# Designing a minibinder for an alcohol dehydrogenase-like domain

The target is a bacterial protein containing an alcohol dehydrogenase-like C-terminal domain.

Target sequence: MLPAQAAHLSQGAAAYLGVVRVGEVREGDTVFVTSAAGGVGSLAGQIAKLRGAARVIGSTSSQRKADFLTEELGYDAAVLRGAGSLTEQLRAAAPDGLDVVVDHVGGEQLEAAIAVARRGARIAMIGALAGQLGDAPAAKIDPVAVITGDLTLRGASLYNHFDIVPEWTEVFGRGLRDGTLTFPRTVLKGLDQAPRALRELTEGKLTGSVHVEL

Its site combines an exposed strand at S209–E213, a hydrophobic helix face around L198, and a polar pocket lined by S35–A37, T60, S61, K65 and R81.

The starting 91-residue minibinder: PDRRSLVLVLESNDDGDGITIVVIDVDDGEVRVSVTIFYNKENGKIHPRAFPFKDDDAVRVSHVDGDDNGTLTVRFKYDDGSVHEIVFPLR

Structure prediction before any mutation:
């Protein structure tokens, strides 16, 4: 199997689960994806567009990544962590509110998304990296916002949804063949290339996926 | 002929210091299992998750371990008793 054909199976399956099965994105939806330039987010935004989303907004950490989202990955807008209020940026990017949130980070980004959620919004919670890998506090969920907004907060683990993988594999393959999905990647051969690749990813010098075939 | 290979996928989590590492075990053109490791380079925390694409126990992840020097070990164990181990640097 070519590395490119295999690389999508974990991260793309998670993105597909969040957008399609849990978020139930449909024609006309406004969708927000947290950490959109990462492995999950880079596919999640594109999957949302395939499902008919009218507007897809992503959060990211730098203007370079924001440009990557809008210029390469089909995102309609990006909001920047660290550049002022995420809630205010989201309100400007989604003046009618959010219909679907695909969140794999948790924390402040989830809080901001809930604050901008439209009545009846579906919040797909598929990860909580901020609390799992960092020292960031868990998201504080305001029950009044959930109640008055008729919000649905649904968690899902890919481990409980293995049946989605063949479906995602077919969608991904078709999307690559007909050009409706793009999967930017750097391919390296040999494990001795991994330290450089990790360093360049950590320094923000690379976008997209790096595949090392052993 | 039996063609086993490993594919290492590295991606930023787009959350500052986070990296996602996916190790994919491929056997005769068929993906058998992947291990997704969420890693924060600054604090050394990991959150590994094994993801079997075949729910029949023919292969499983038997060990995922990181150390203070940023070396990660992933071990796959097959139902015939054989083992495939990968040790790789994270820095």
């Amino acid at each position: 199997m070519l590395p490119a054909q295999a690389a999508h199976l974990s991260q793309g399956a998670a993105a597909y689960l969040g957008v399609v099965r849990v978020g139930e994105v449909r024609e006309g939806d406004t969708v927000f994806v947290t950490s959109a330039a990462g492995g999950v987010g880079s596919l999640a935004g594109q999957i949302a567009k395939l499902r008919g989303a009218a507007r897809v907004i992503g959060s990211t950490s730098s203007q370079r990544k924001a440009d990557f989202l809008t210029e390469e990955l089909g995102y309609d807008a990006a909001v920047l962590r660290g550049a002022g209020s995420l809630t205010e940026q989201l309100r400007a990017a989604a003046p009618d509110g959010l219909d679907v949130v695909v969140d794999h980070v948790g924390g402040e980004q989830l809080e901001a998304a809930i604050a901008v959620a439209r009545r009846g919004a579906r919040i797909a919670m598929i990860g909580a990296l901020a609390g799992q890998l960092g020292d960031a506090p868990a998201a504080k969920i305001d029950p009044v916002a959930v109640i008055t907004g008729d919000l649905t907060l649904r968690g899902a683990s890919l481990y409980n949804h293995f049946d989605i993988v063949p479906e995602w594999t077919e969608v991904f393959g078709r999307g690559l063949r007909d050009g409706t999905l793009t999967f930017p990647r750097t391919v390296l051969k040999g494990l001795d290339q991994a330290p450089r690749a990790l360093r360049e990813l950590t320094e923000g010098k690379l976008t997209g996926s790096v595949h090392v075939e052993l | 002929p039996d063609r086993r290979s490993l594919v290492l996928v590295l991606e930023s989590n787009d959350d500052g210091d986070g990296i996602t590492i996916v190790v994919i075990d491929v056997d005769d053109g068929e993906v058998r299992v992947s291990v997704t490791i969420f890693y924060n380079k600054e604090n050394g925390k990991i959150h590994p998750r094994a993801f079997p694409f075949k729910d029949d126990d023919a292969v499983r992840v038997s060990h995922v371990d990181g150390d203070d020097n940023g070396t990660l070990t992933v071990r796959f164990k097959y139902d015939d008793g054989s083992v495939h181990e990968i040790v790789f640097p994270l820095r």

Nothing here has been made or tested; all structures and outcomes are computed. The binder's first strand pairs with the target's exposed strand, and binder D14 reaches into the pocket. Each trial mutates the best design so far, called the template.

## The helix face and the paired strand

Trial 1. Do I19V and I86F raise predicted binding?

Result: They don't; it is about flat, and the template stays. On the binder's second strand, the smaller V19 still rests against target L198. Position 86 loses target L214, while binder I21 picks up target L198, which may compensate.

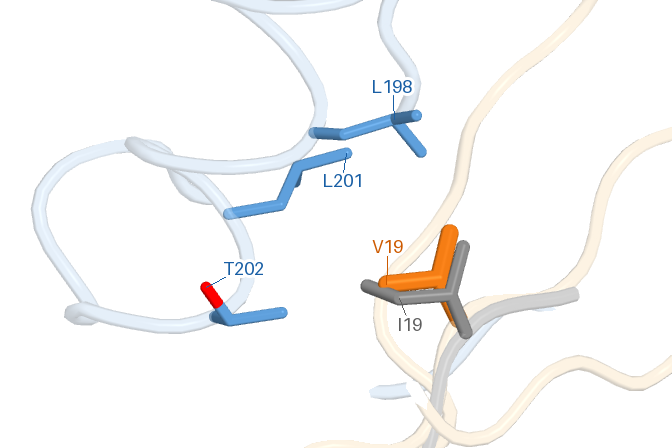
I19V beside target L198, L201 and T202, with the old side chain gray, the new one orange and target residues blue. The close-ups each come from a single predicted structure, whose polar contacts are dashed; the text goes by what most predictions agree on, which may be fewer bonds.

Trial 2. Which way do L8M, L10G and R91I shift predicted affinity?

Result: Downward, so they are dropped. Binder L8 and L10 make backbone hydrogen bonds to target V212 and V210, and L10 nestles against target A197 and L198. M8 and G10 only graze the target. Glycine has no side chain to bury and favors strands poorly, a plausible cause. Position 91 has no lasting contact either way.

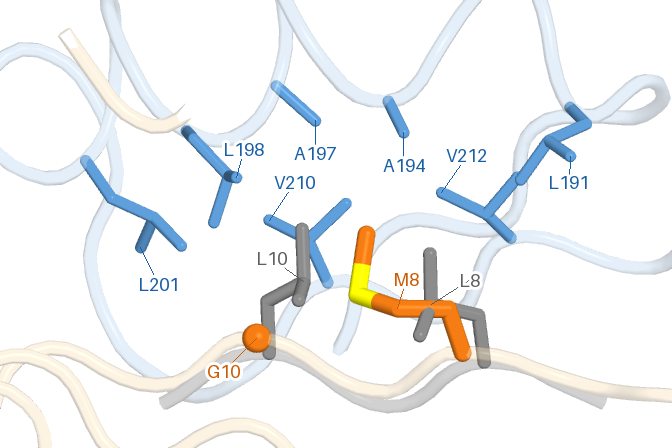
L8M and L10G among target residues including L198, V210 and V212.

## The binder's loops and first strand

Trial 3. Are H47L and F51R an upgrade for predicted binding?

Result: Yes, and both enter the template. Binder loop position 47 gives up a hydrogen bond to target Q132, and position 51 leaves a hydrophobic patch around target Y159 and F162. Those losses don't explain a gain. The pose shifts, however, bringing binder V7 against target H211 and E213 and moving binder L8 from target V212 to L214.

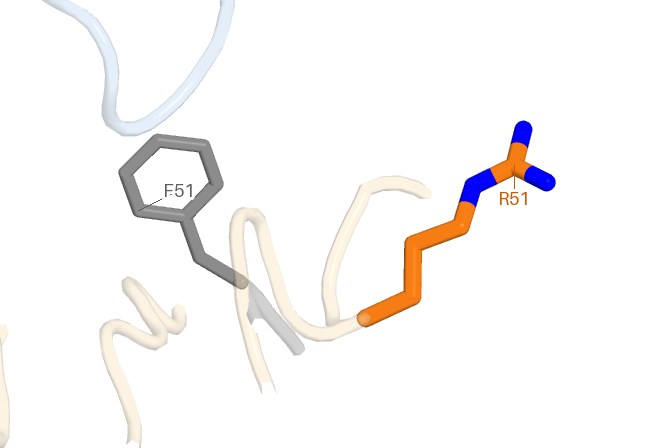
F51R, with the old binder laid onto the new pose and no target residue close enough to draw.

Trial 4. Would E11H, G16Q and V31S loosen the modelled grip?

Result: Yes, greatly, and they are discarded. Binder H11 keeps the glutamate's contacts with target Q11 and S209, Q16 merely brushes the target, and S31 trades target H8 for A6. The pose shifts, and binder V7 and L8 lose their hold on target H211, E213 and L214, which may matter more.

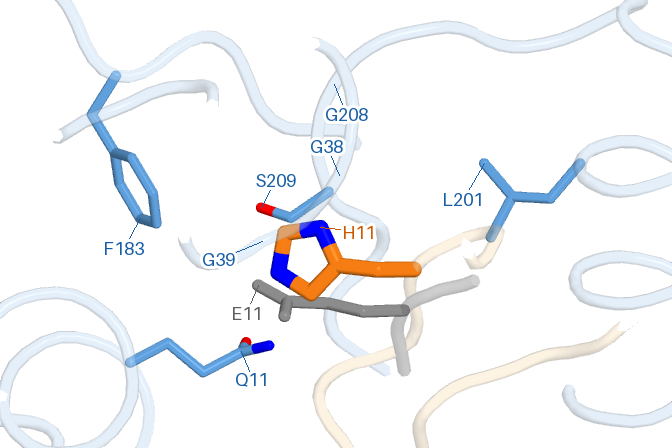
E11H near target Q11, G39 and S209.

## The polar pocket and the surrounding loops

Trial 5. Do L8Y and D14Y raise predicted binding?

Result: They don't; they lower it, and the template stands. Binder Y8 preserves the strand pairing and adds target L191. Binder D14 hydrogen-bonds to target T60, S61 and the backbone of A36 and A37, and forms a salt bridge with R81. Y14 swaps all this for contact with target L129. A bulky, neutral ring probably cannot replace a compact carboxylate here.

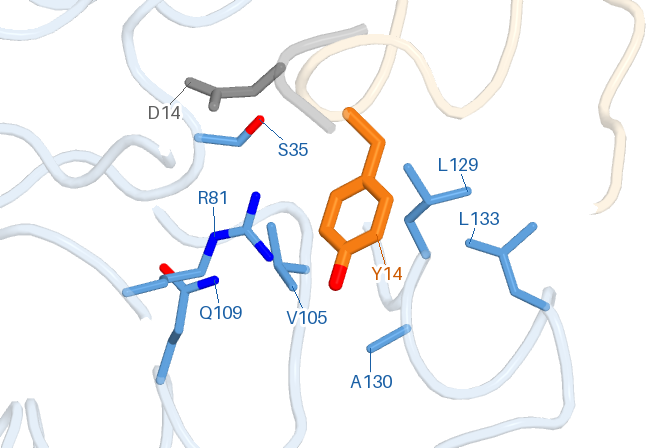
D14Y with target residues including S35, R81 and L129.

Trial 6. In which direction do G16A and R49K move predicted affinity?

Result: Down, so neither is kept. Binder A16 meets target L129, while K49 loses the arginine's faint contact with target Q132 and L133. The pose shifts, separating binder V7, L10 and S12 from target E213, V210 and T202, respectively. These small loop changes may be unsettling the strand.

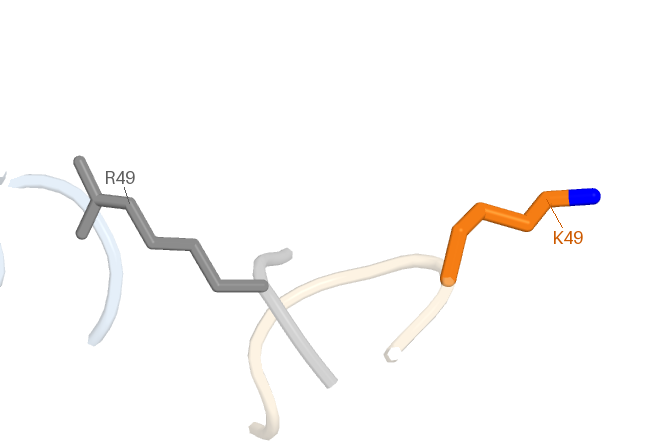
R49K, with the old binder laid onto the new pose and no target residue within drawing range.

Trial 7. Do I24S and R49N improve on the template's predicted binding?

Result: No, they are a downgrade and are set aside. Binder S24 loses a light touch on target Q5 and L9, while N49 reaches target Y159. In the shifted pose, binder L10 no longer lies against target A194 and V210, perhaps a greater loss than the new contact repays.

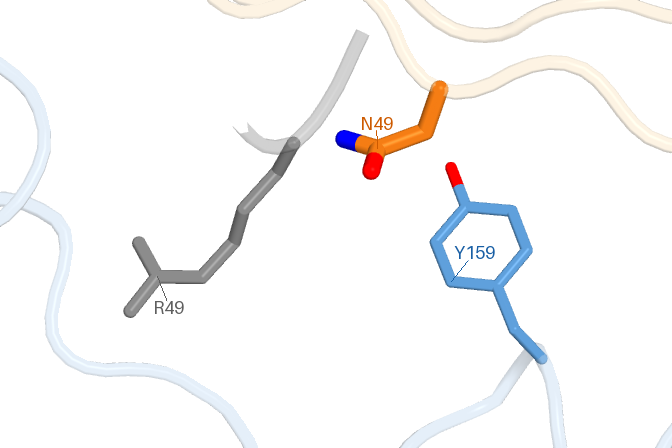
R49N beside target Y159, with the old binder laid onto the new pose.

Trial 8. Would a variant with F53N and E85K lose grip in the model?

Result: Yes, its grip loosens, and the template is unchanged. The binder's loop loses its aromatic contact with target Y159, and position 85 no longer skims target L191. As the pose shifts, binder N40 and N43 hydrogen-bond to the backbone of target L133, but V7, L8 and L10 all shed contacts, apparently a poor trade.

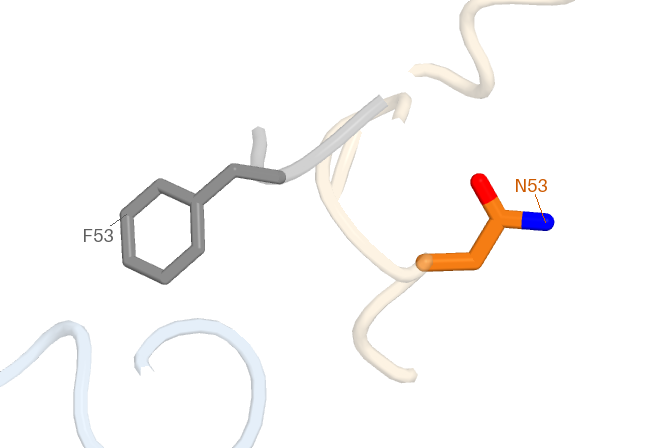
F53N, with the old binder laid onto the new pose and no target residue near enough to show.

## The strands and the edges of the site

Trial 9. Do L8V and G29N strengthen predicted binding?

Result: They don't; it falls sharply, and both are dropped. In the template, binder L8 pairs with target V212 and touches L214, while G29 sits lightly by target Q5. The variant cannot be placed reliably, so contacts offer no explanation.

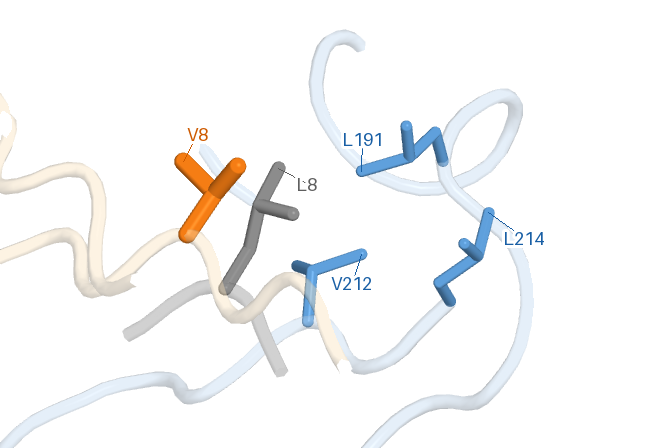
L8V with target L191, V212 and L214.

Trial 10. Which way do V22Q and F38Y push predicted affinity?

Result: Upward, and both join the template. Binder Q22 touches target L9 more lightly than valine does, and Y38 only skims target G131, much as phenylalanine skims Q132. Neither contact explains the gain. Elsewhere, binder L8 regains side-chain contact with target V212 and binder H84 meets target L214, which may help.

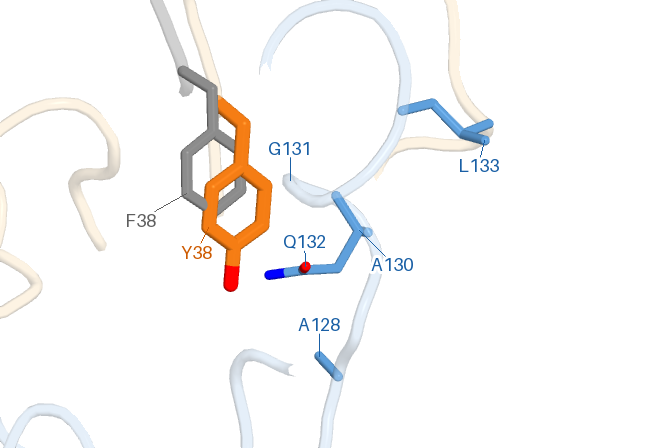
F38Y near target G131, Q132 and L133.

Trial 11. Are L8I and I86L an upgrade in predicted binding?

Result: No, a downgrade, so the template stays. Binder I8 keeps its backbone bond to target V212 but loses side-chain contact with it. Binder L86 holds target L191 but lets go of A194. Both swaps only move a branch in the side chain, suggesting that shape matters on this hydrophobic surface.

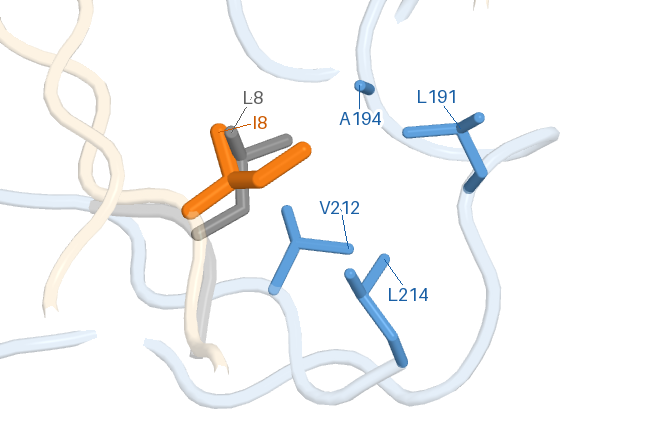
L8I beside target L191, A194, V212 and L214.

## The target's two ends

Trial 12. Would L6F and V31F weaken the modelled grip?

Result: No, it stays about the same, and they are not adopted. Binder F6 pairs with and leans on target L214, and F31 spreads over target Q5, H8 and L9. But the pose shifts, and binder V7 and L10 lose contacts, possibly cancelling the gains from the larger rings.

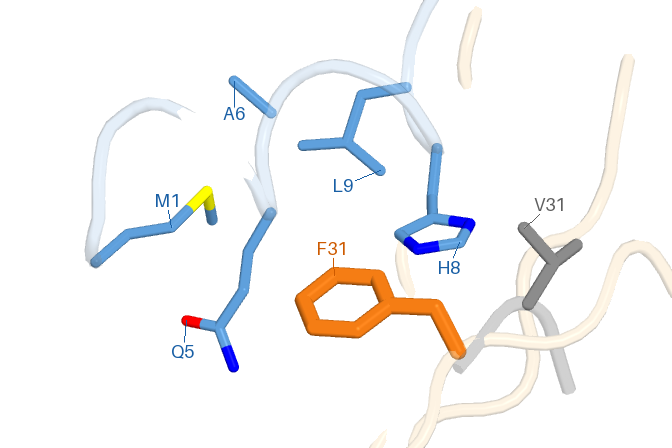
V31F near target Q5, H8 and L9.

Trial 13. Do V7L, V31P and F53L raise predicted binding?

Result: They do, and all are carried forward. On the binder's first strand, the longer L7 spans target H211 and E213, where valine reaches only H211. Binder P31 settles against target H8, and position 53 has no stable contact before or after. Better coverage of the target strand is a plausible reason, though no mutation is isolated.

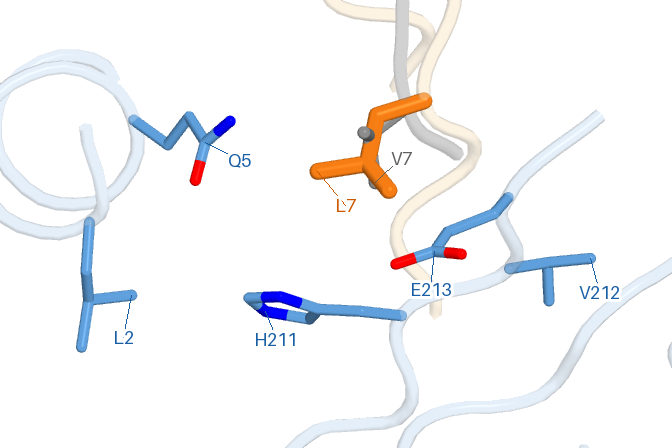
V7L alongside target H211, V212 and E213.

## Along the paired strand

Trial 14. In which direction do E11S and G18I shift predicted affinity?

Result: Steeply downward, so both are discarded. The short binder S11 only grazes target S209, on which the glutamate rests. Binder I18 gains target L133, but binder D14 loses its hydrogen bonds to the backbone of target A36 and A37. Poorer seating in the pocket may contribute.

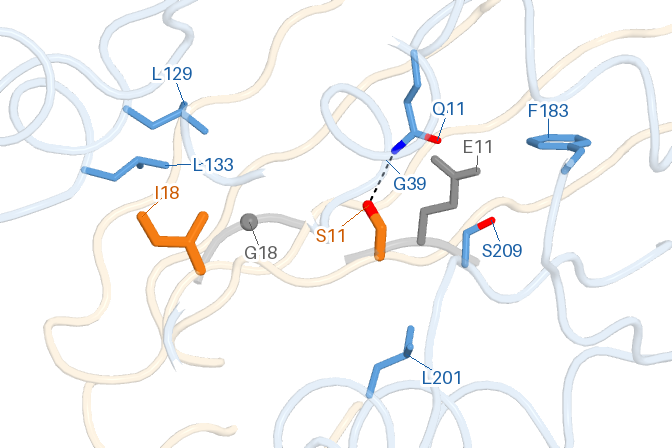
E11S and G18I among target residues including Q11, L133 and S209.

Trial 15. Are L8I and E42K a step up for predicted binding?

Result: No, a large step down, and neither is kept. Binder I8 again keeps the backbone bond to target V212 without leucine's side-chain contact. Loop position 42 makes no lasting contact with either charge. The pose shifts, and binder L10 and S12 lose contact with target V210 and T202. The repeated loss at V212 casts suspicion on isoleucine but cannot account for the size of this drop.

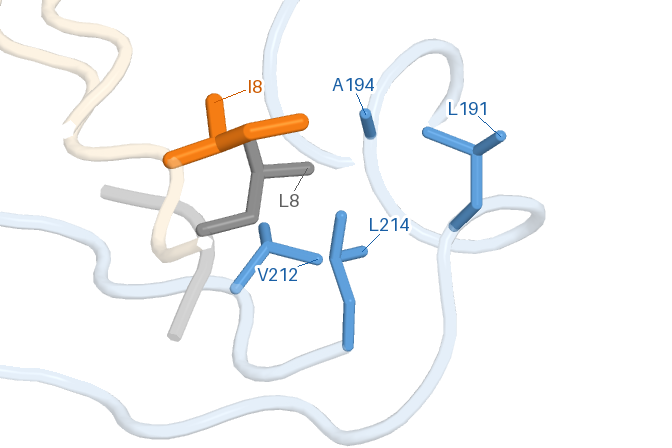
L8I with target L191, A194, V212 and L214 around it.

## What this target wants

The best design comes from trial 13 and carries V7L, V22Q, V31P, F38Y, H47L, F51R and F53L. It has a confidently modelled interface and is predicted to bind far better than the start.

Its sequence: PDRRSLLLVLESNDDGDGITIQVIDVDDGEPRVSVTIYYNKENGKILPRARPLKDDDAVRVSHVDGDDNGTLTVRFKYDDGSVHEIVFPLR

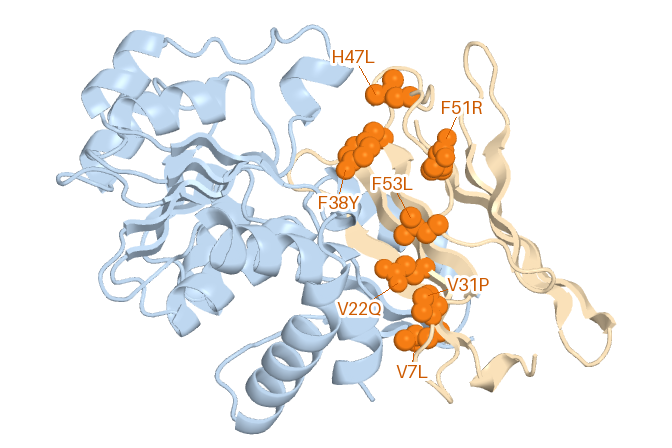
The final complex, with the target pale blue, the binder pale orange and side chains that differ from the start as orange spheres.

The predictions favor a binder strand paired with target V210 and V212, with leucines at binder positions 7, 8 and 10. Every variant replacing L8 fares worse, though always alongside other mutations. Binder I19, F76, I86 and F88 supply hydrophobic cover for target L191, P195 and L198.

In the polar pocket, the predictions favor aspartate at binder position 14, hydrogen-bonded to the target's loops and paired with target R81. They also favor keeping binder E11 against target S209, R49 by target Q132, and glycines at 16 and 18, though none is changed alone.

The binder's aromatic contacts around target Y159 appear dispensable. The changes to avoid, by these predictions, are those that add peripheral contacts while loosening the paired strand or pulling D14 from its pocket.